# Binder mutations against the ribosomal RNA small subunit methyltransferase G of Chlorobiales, round by round

The target is ribosomal RNA small subunit methyltransferase G from Chlorobiales, possibly a single domain of it, and the binder is a 69-residue minibinder.

Target sequence: MDRAELELVTYWTEKHGAELSNAQLERLWNYAEMILEWNQNVNLVSRKDAHTVMLKHILHSLTMGFFHAFKTDESVLDIGTGGGLPGIPLAIAYPETRFLLIDSVGKKINATRDMAMRLGLKNVRTLKARAEDLKKEKFHTVVSRQVTTLKKLCDWARPLLMDGGTLICLKGGDIDEEIEEALVYGATHLCFPEHVETHSVEFLGERFLQKYVLVAS

Starting binder sequence: ELSWPERFYPGRTEAQVERFFDARDAAYDALWNGKPIAQPVADALQEFRDSSPSSSDHEELDELLARLR

Predicted complex (target, then binder):
């Protein structure tokens, strides 16, 4: 890993009004080191991505905060968090927002629990669970970087969202048909989403060509 | 190769570490919701704190337990 990547995180977060303290930046760096450490035992990131974790995973996760104002006491669910992505970067950036990170894979959730503990994150809870099995808690916001359709993410998220709640996810490629399908399905089955905002993150560089943050509300 | 409990939490089983993680999550959930924690949660935190060689574990857990007393 290269400290120059942390400078790029600083640059882009400042440019989008999401300024991070030196302490928050050090927590992001420590998190990247912990991912690499855990990756020796659990496949949290590919070996191809190991040298670019700060940009490819951490900065990418933080872009959700460019297009959604995470508020004090807002409750956020991260579905399929894996090694804590996007949940841990967001929890570091927004220490007054509450996060629940879930994954059905026990080894991954244990890695995330250890990292949240060693990072001293007091705004993070974790749970080994599938989204379909959560029944009692509702959230202001659902985030996910899961590789699945927007329609499926909406289907998972709707029962877990408060009325007026938001789903934020990362998508790539040709997304127009996927968005339309989610809007049609939502109108007939979920009363959600009514709107999908599409935000390109191509400005981050060549590795982000055709990458988007989708904000469904 | 070493299992993750042996590597990151030497001297403890996976079940012991998972009980601690559950207790820590429950404690922070209670604090966020303005609720007292159950005595078994406090006991699990104290047990882990007492067996940990880590000064950073002691610092966090002592602070957390103090807020609950």
């Amino acid at each position: 890993m290269d400290r120059a990547e942390l400078e790029l995180v600083t640059y882009w977060t400042e440019k989008h009004g999401a300024e991070l303290s030196n302490a928050q930046l050090e927590r992001l760096w420590n998190y990247a080191e912990m991912i690499l450490e855990w990756n020796q035992n659990v496949n949290l990131v590919s070996r191809k991505d190991a040298h670019t974790v700060m940009l490819k995973h951490i900065l990418h996760s933080l872009t959700m905060g460019f297009f959604h104002a995470f508020k004090t006491d807002e409750s956020v669910l991260d579905i399929g968090t894996g090694g804590g992505l996007p949940g841990i970067p967001l929890a570091i950036a927004y220490p007054e927002t509450r996060f629940l990170l879930i994954d059905s894979v026990g080894k991954k959730i244990n890695a995330t629990r250890d990292m949240a503990m060693r990072l001293g994150l007091k705004n993070v809870r974790t749970l080994k669970a599938r989204a379909e099995d959560l029944k009692k808690e509702k959230f202001h916001t659902v985030v996910s970087r899961q590789v699945t359709t927007l329609k499926k993410l909406c289907d998972w998220a709707r029962p877990l969202l408060m009325d007026g709640g938001t789903l934020i996810c990362l998508k790539g490629g040709d997304i127009d048909e996927e968005i339309e399908e989610a809007l049609v399905y939502g109108a007939t089955h979920l009363c959600f989403p009514e709107h999908v905002e599409t935000h390109s993150v191509e400005f981050l560089g060549e590795r982000f060509l055709q990458k988007y943050v989708l904000v469904a509300s | 190769e070493l299992s993750w409990p042996e590597r990151f939490y030497p001297g403890r089983t996976e079940a012991q570490v998972e009980r601690f993680f559950d207790a820590r999550d429950a404690a922070y959930d209670a604090l966020w919701n303005g609720k007292p924690i159950a005595q078994p949660v406090a006991d699990a935190l104290q047990e882990f704190r007492d067996s940990s060689p880590s000064s950073s574990d002691h610092e966090e857990l002592d602070e957390l337990l103090a807020r609950l007393r």

The structures here are computed, and so are the effects: each label rests on how a structure prediction model scored the interface, not on a lab assay.

## Round 1: Glu18→Asn and Arg24→Met

Both mutations fell on the binder's second helix. In the parent sequence, Glu18 hydrogen-bonded to the target's Asn110 and packed against it. Arg24 lay over the target's Met117, and its side chain hydrogen-bonded to the backbone of the target's Leu121.

Predicted affinity decreased, so the parent sequence stayed as it was. The model gave no reliable placement for either new side chain. Methionine can't form the hydrogen bond that Arg24 made, which may be part of the cost, but the two changes came together and their shares can't be separated.

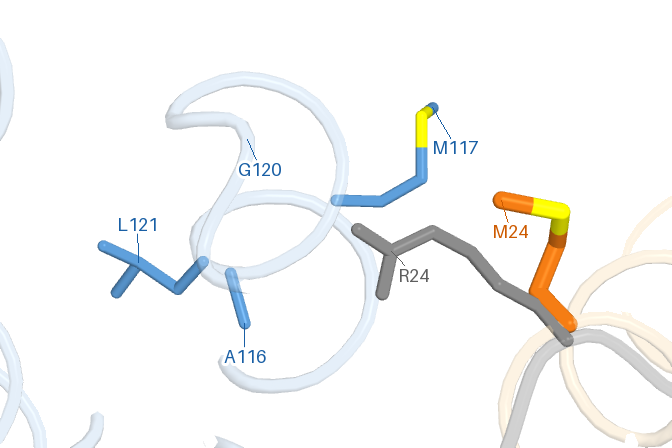
Arg24→Met in close-up, with the old side chain in gray, the new one in orange and the target's Ala116, Met117, Gly120 and Leu121 in blue. Dashes in these pictures mark polar contacts in a single prediction; the text goes by what most predictions agree on, which may be fewer bonds.

## Round 2: Glu18→Asp and Glu60→Phe

Glu18 came up again, still bonded to and packed on the target's Asn110. This time it was shortened by one carbon with its negative charge kept. The second mutation was on helix 4, where Glu60 made only slight contact with the target's Met117.

The predicted effect was negative, and neither mutation was kept. Neither new residue was positioned with any confidence, so the contacts don't explain the drop. The shorter reach of aspartate is one possible reason, and the bulk of phenylalanine is another.

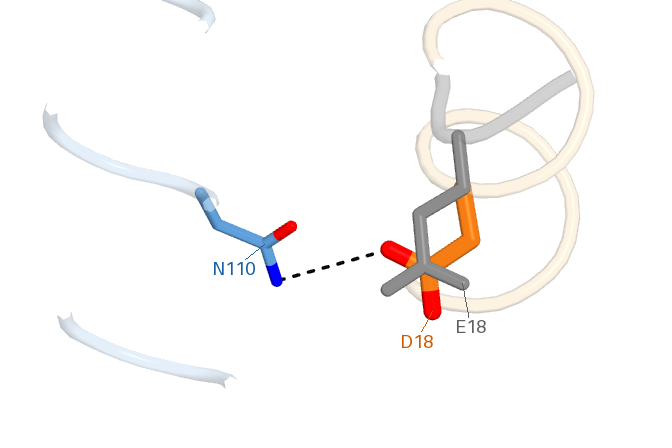
Glu18→Asp in close-up, with the target's Asn110.

## Round 3: Tyr9→Phe and Glu18→Trp

Tyr9 sits in a loop after the first helix, where it hydrogen-bonded to the target's Asp114 and packed on it. Glu18 had its usual pairing with the target's Asn110. The first mutation removed only a hydroxyl group, while the second swapped a charged side chain for a large aromatic one.

Predicted affinity decreased by a large margin, and the parent sequence was unchanged. The variant's contacts couldn't be read with confidence. A plausible reading is that polar partners were lost at both sites, since phenylalanine has no hydroxyl to offer Asp114 and tryptophan has no carboxylate to offer Asn110.

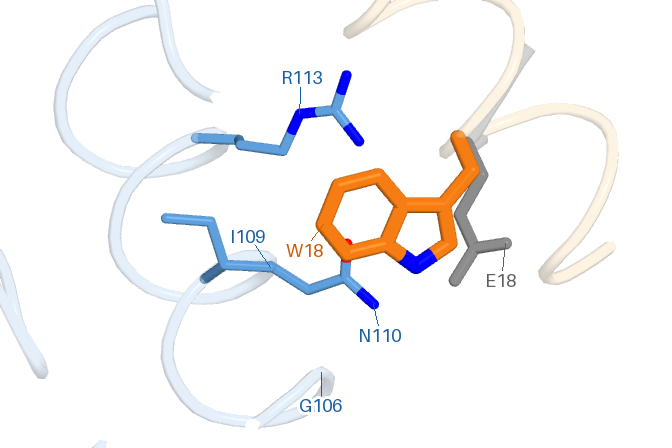
Glu18→Trp in close-up, laid onto the earlier design's pose, with the target's Gly106, Ile109, Asn110 and Arg113.

## Round 4: Phe21→Leu

This was a single mutation, in the middle of helix 2. Phe21 packed its ring on the target's Arg113 and Asp114. Leucine is also hydrophobic, but it is smaller and has no ring.

The predicted effect was strongly negative, and Phe21 stayed. The model didn't place Leu21 dependably. Because nothing else changed, the loss belongs to this position, and the likely reason is that leucine offers less surface, and no aromatic face, to the target's Arg113 and Asp114.

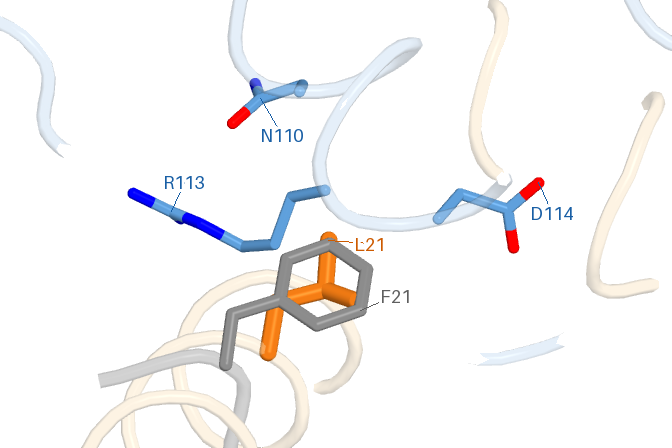
Phe21→Leu in close-up, with the target's Asn110, Arg113 and Asp114.

## Round 5: Phe21→Arg and Glu60→Ala

Phe21 was changed again, now to a long, positively charged side chain. Alongside it, Glu60 on helix 4, with its faint contact to the target's Met117, was cut back to alanine.

Predicted affinity fell sharply, and neither mutation was carried forward. No trustworthy position emerged for either residue. An arginine at 21 would bring a positive charge near the target's own Arg113, which probably hurt, though this round alone can't rule out a contribution from Ala60.

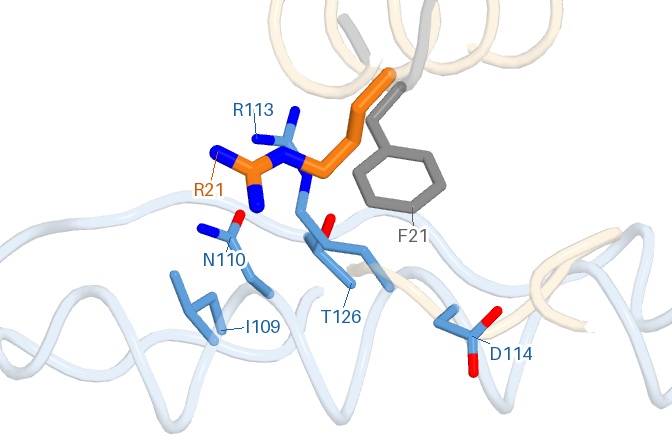
Phe21→Arg in close-up, laid onto the earlier design's pose, with the target's Ile109, Asn110, Arg113, Asp114 and Thr126.

## Round 6: Arg24→Lys and Asp25→Gln

These neighbours on helix 2 both had plenty to do. Arg24 packed on the target's Met117 and hydrogen-bonded to the backbone of Leu121. Asp25 formed a salt bridge with the target's Arg113, packed on Arg125, and hydrogen-bonded to Thr126, both side chain and backbone.

The predicted effect was negative, and large. The parent sequence stood. Neither replacement had a well-defined pose. Glutamine is neutral, so it can't form a salt bridge with Arg113, and that is a likely part of the loss. How much Lys24 added is unknown.

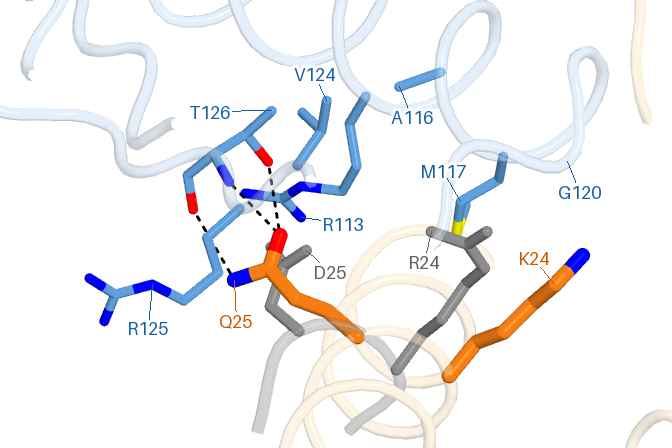
Arg24→Lys and Asp25→Gln in close-up, with target residues including Arg113, Met117, Arg125 and Thr126.

## Round 7: Asp57→Glu

Asp57 lies in the loop ahead of helix 4, where it packed on the target's Met117. The mutation kept the charge and added one carbon.

Predicted affinity was essentially unchanged, so Asp57 was retained. Glu57 touched Met117 only lightly. Elsewhere, the binder's Phe21 gained a backbone hydrogen bond to the target's Arg113, and Trp32 now packed on Val124. These small gains may have offset the weaker contact at Met117.

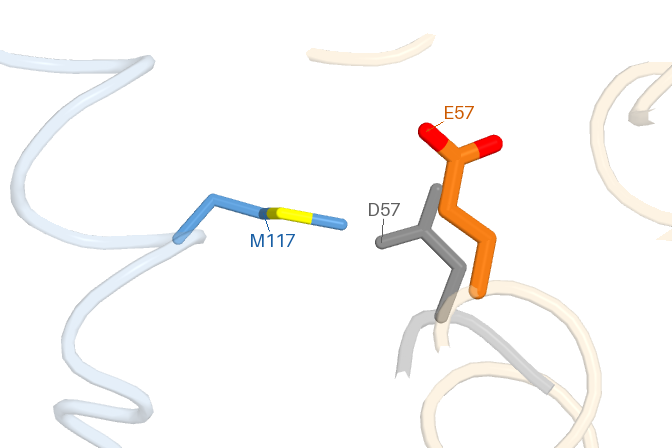
Asp57→Glu in close-up, with the target's Met117.

## Round 8: His58→Leu and Glu60→Ala

His58, in the same loop, had no lasting contact with the target. Glu60 still made only its slight contact with Met117. Both mutations replaced a polar or charged side chain with a nonpolar one.

Predicted affinity increased by a large margin, and both mutations entered the parent sequence. Ala60 now packed on the target's Met117, and Leu58 grazed the same residue. Further away, the binder's Arg24 gained a hydrogen bond to the backbone of Ala116, and Asp29 a salt bridge with Arg98. Nonpolar side chains probably suit Met117 better than a carboxylate does, but the gain belongs to the pair, not to either mutation alone.

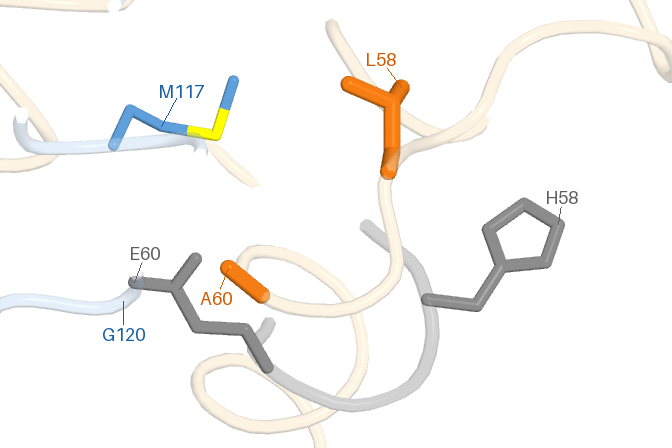
His58→Leu and Glu60→Ala in close-up, with the target's Met117 and Gly120.

## Round 9: Glu18→Ser

Here Glu18 was changed on its own. In the new parent sequence it still hydrogen-bonded to the target's Asn110 and packed on it. Serine is polar but much shorter, and it carries no charge.

The predicted effect was negative, and Glu18 remained. Ser18 lost its hold on Asn110 and only brushed the target's Arg113. The simplest inference is that serine is too short to replace glutamate here.

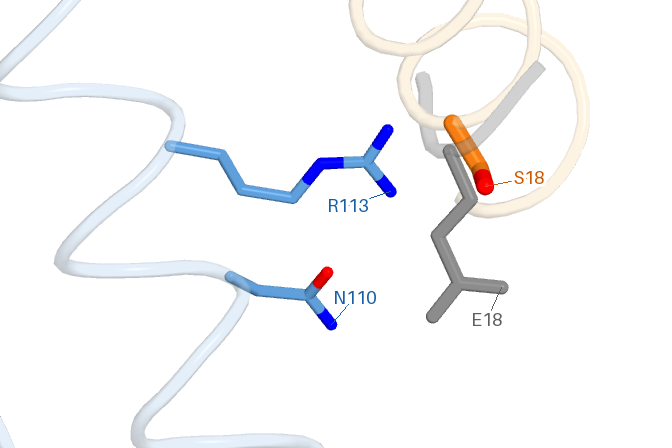
Glu18→Ser in close-up, with the target's Asn110 and Arg113.

## Round 10: Trp32→Phe and Asn33→Glu

Trp32, near the end of helix 2, packed on four target residues: Glu96, Thr97, Arg98 and Asn123. Its neighbour Asn33 made slight contact with Arg98. One mutation reduced an aromatic side chain, and the other introduced a negative charge.

Predicted affinity dropped heavily, and the parent sequence held. Phe32 kept its packing on Arg98 and Asn123, added Lys122, and made a backbone hydrogen bond to Arg98, but it no longer reached Glu96 or Thr97. Glu33 found no stable partner, and the binder's Asp29 lost its salt bridge with Arg98. The smaller ring probably covers less of the target, though Glu33 may share the blame.

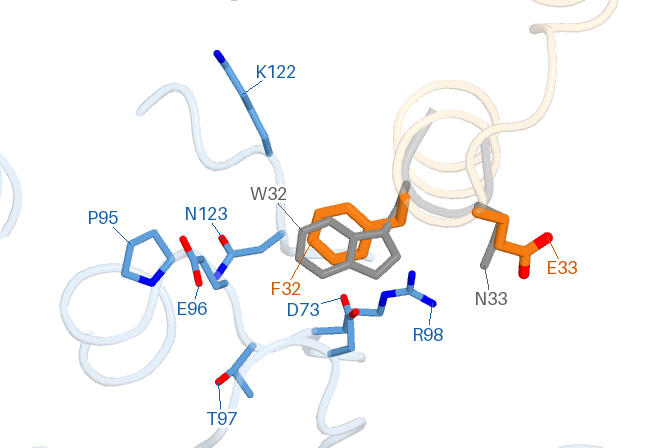
Trp32→Phe and Asn33→Glu in close-up, with target residues including Glu96, Thr97, Arg98 and Asn123.

## Round 11: Arg7→Asn

Arg7, on helix 1, hydrogen-bonded to the target's Gln40 and Asn41 and to the backbone of Glu37, and it also packed on Gln40. Asparagine is polar too, but shorter and uncharged.

The predicted effect was negative, and Arg7 was kept. Asn7 barely met Asn41. Two other binder residues lost contacts as well: Leu2 its backbone hydrogen bond to Asn41, and Glu18 both its hydrogen bond to Asn110 and its packing there. Asparagine is probably too short to make arginine's set of contacts.

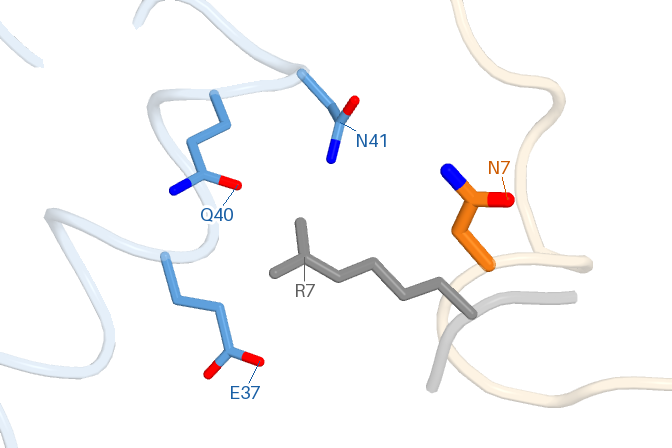
Arg7→Asn in close-up, with the target's Glu37, Gln40 and Asn41.

## Round 12: Leu2→Ile and Arg67→Met

Leu2, in the loop at the start of the chain, touched the target through its backbone, with a hydrogen bond to Asn41. Arg67, on helix 4, sat close to the target's Lys122, positive charge near positive charge.

Predicted affinity increased, and both mutations joined the parent sequence. Ile2 kept the backbone hydrogen bond, and Met67 made light contact with Lys122. The binder's Arg24 also gained a hydrogen bond to the backbone of Val124. Relief of the charge repulsion at position 67 is the likelier source of the gain, but the two mutations weren't tested apart.

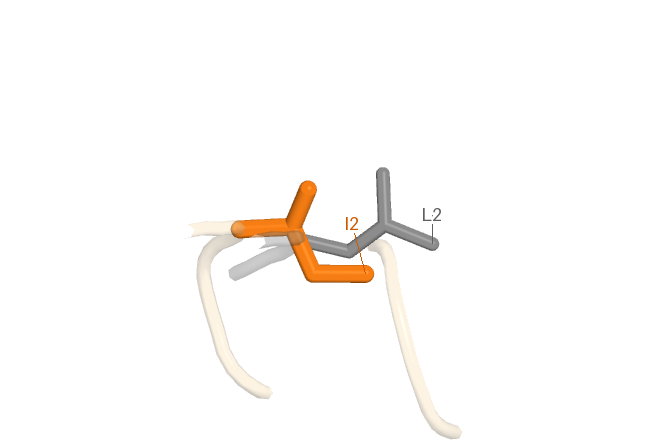
Leu2→Ile in close-up, where no target residue is close enough to be drawn.

## Round 13: Trp32→Phe and Ala60→Asp

Trp32→Phe returned with a different companion. Trp32 still packed on the target's Glu96, Thr97, Arg98 and Asn123, while Ala60 packed on Met117 and Arg118. The second mutation put a negative charge back at position 60.

The predicted effect was strongly negative, so neither was adopted. Phe32 again missed Glu96 and Thr97, while contacting Arg98, Lys122, Asn123 and Arg125. Asp60 made only slight contacts. The binder's Arg24 lost its hydrogen bonds to the backbone of Ala116 and Val124, and Asp29 its salt bridge with Arg98. Gains by the binder's Trp4, Phe21 and Asp25 didn't make up for this. The smaller ring and the charge beside Met117 are both reasonable suspects.

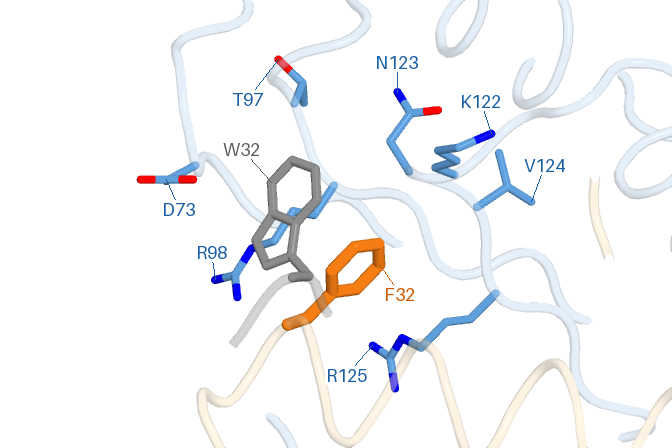
Trp32→Phe in close-up, with target residues including Thr97, Arg98, Lys122 and Asn123.

## Round 14: Tyr28→Glu

Tyr28, on helix 2, packed on the target's Lys122. Glutamate might look like a natural partner for a lysine.

Predicted affinity decreased by a large margin, and Tyr28 stayed. Glu28 left Lys122 and lightly touched the target's Arg125 instead. The binder's Arg24 lost its hydrogen bonds to the backbone of Ala116 and Leu121, and Glu18 its packing on Asn110, despite new contacts from Trp4, Phe21 and Asp25. It seems that packing matters more than opposite charge at this spot.

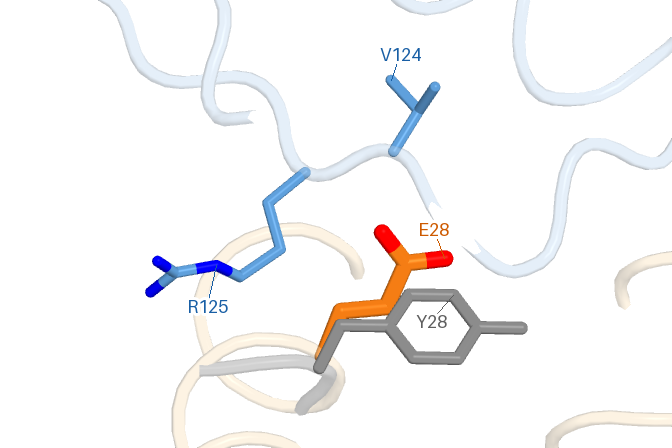
Tyr28→Glu in close-up, with the old binder laid onto the new pose and the target's Val124 and Arg125.

## Round 15: Arg7→Ala and Trp32→Lys

Two well-connected residues changed at once. Arg7 held the target's Glu37, Gln40 and Asn41, and Trp32 packed on Glu96, Thr97, Arg98 and Asn123.

The predicted effect was negative and large, leaving the parent sequence as it was. Neither new residue could be located with confidence. Alanine can't form arginine's side-chain hydrogen bonds, and lysine brings a positive charge close to the target's Arg98 in place of an aromatic ring. Either could account for much of the loss.

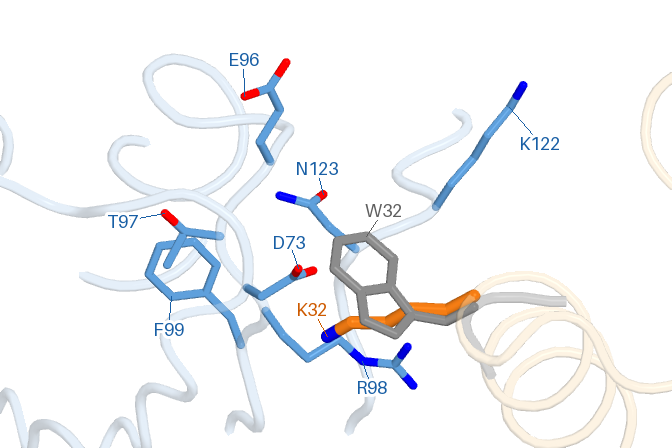
Trp32→Lys in close-up, laid onto the earlier design's pose, with target residues including Glu96, Thr97, Arg98 and Asn123.

## Round 16: Phe21→Tyr and Arg24→Lys

Phe21 packed on the target's Arg113 and Asp114. Arg24 by now hydrogen-bonded to the backbone of three target residues, Ala116, Leu121 and Val124, and packed on Met117. Both mutations were conservative: one added a hydroxyl, and the other kept the positive charge.

Predicted affinity decreased sharply, and neither was retained. Tyr21 kept the packing and even gained a hydrogen bond to Asp114. Lys24 still packed on Met117 but lost all three backbone hydrogen bonds. The binder's Ile2, Glu18 and Asp57 each lost a contact too. The loss at Arg24 looks the more telling, although Tyr21 can't be cleared.

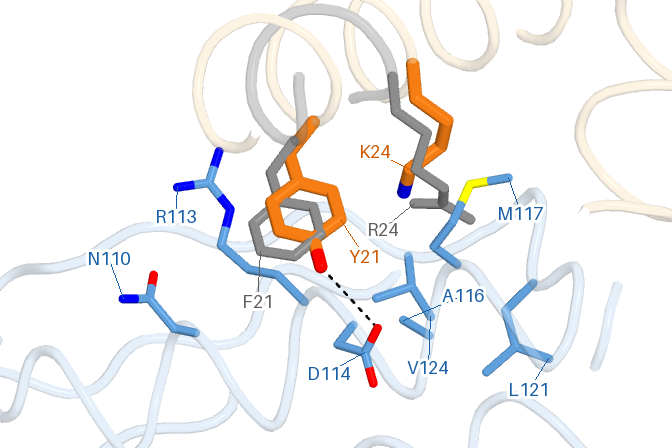
Phe21→Tyr and Arg24→Lys in close-up, with target residues including Arg113, Asp114, Met117 and Leu121.

## Round 17: Tyr28→Val

Tyr28 was still packed on the target's Lys122. Valine is much smaller, with no ring and no hydroxyl, but it is nonpolar.

Predicted affinity increased, and Val28 entered the parent sequence. It packed on Lys122 as tyrosine had. Elsewhere in the binder, Phe21 now also packed on Asn110, Asp25 formed a salt bridge with Arg113, and Asn33 hydrogen-bonded to Arg98. A compact nonpolar side chain appears to be enough here, though the contacts don't show why the other gains followed.

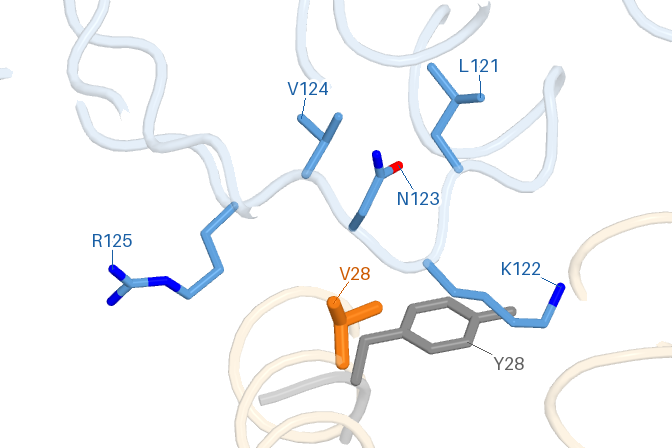
Tyr28→Val in close-up, with target residues including Leu121, Lys122 and Arg125.

## The overall best design

The best design overall was the parent sequence after Tyr28→Val. It carries Leu2→Ile, Tyr28→Val, His58→Leu, Glu60→Ala and Arg67→Met, and its predicted affinity is far better than that of the starting binder.

Final binder sequence: EISWPERFYPGRTEAQVERFFDARDAAVDALWNGKPIAQPVADALQEFRDSSPSSSDLEALDELLAMLR

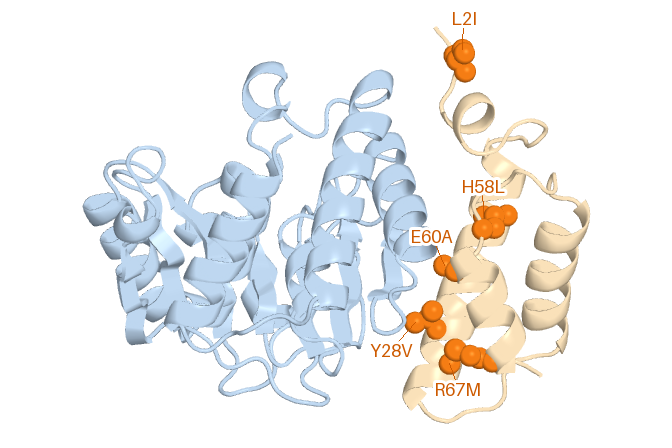
The whole final complex, with the target in pale blue, the binder in pale orange and the side chains that differ from the start as orange spheres.

## What this target wants from a binder

The predictions favor a helix 2 that keeps its specific side chains. Position 21 needs an aromatic ring against the target's Arg113 and Asp114: leucine alone was costly, and tyrosine was tested only alongside another mutation. Position 18 favors glutamate, facing Asn110, and serine alone was worse. Position 24 favors arginine, which reaches several backbone groups, and position 25 favors aspartate near Arg113 and Thr126, but neither was tested alone. Position 32 favors tryptophan across Glu96, Thr97, Arg98 and Asn123, since every variant with a replacement there did much worse, always with a second mutation present.

On helix 1, position 7 favors a long arginine for Glu37, Gln40 and Asn41. Tyr9, beside Asp114, is probably best left alone.

Around Met117 and Lys122, the predictions favor modest nonpolar side chains: valine at 28, leucine at 58, alanine at 60 and methionine at 67. The evidence is cleanest at 28, where valine helped and glutamate hurt, and the others rest on paired mutations. What to avoid is a positive charge facing Lys122, a negative charge beside Met117, and shortened versions of the polar side chains that hold Asn110, Gln40 and Asn41.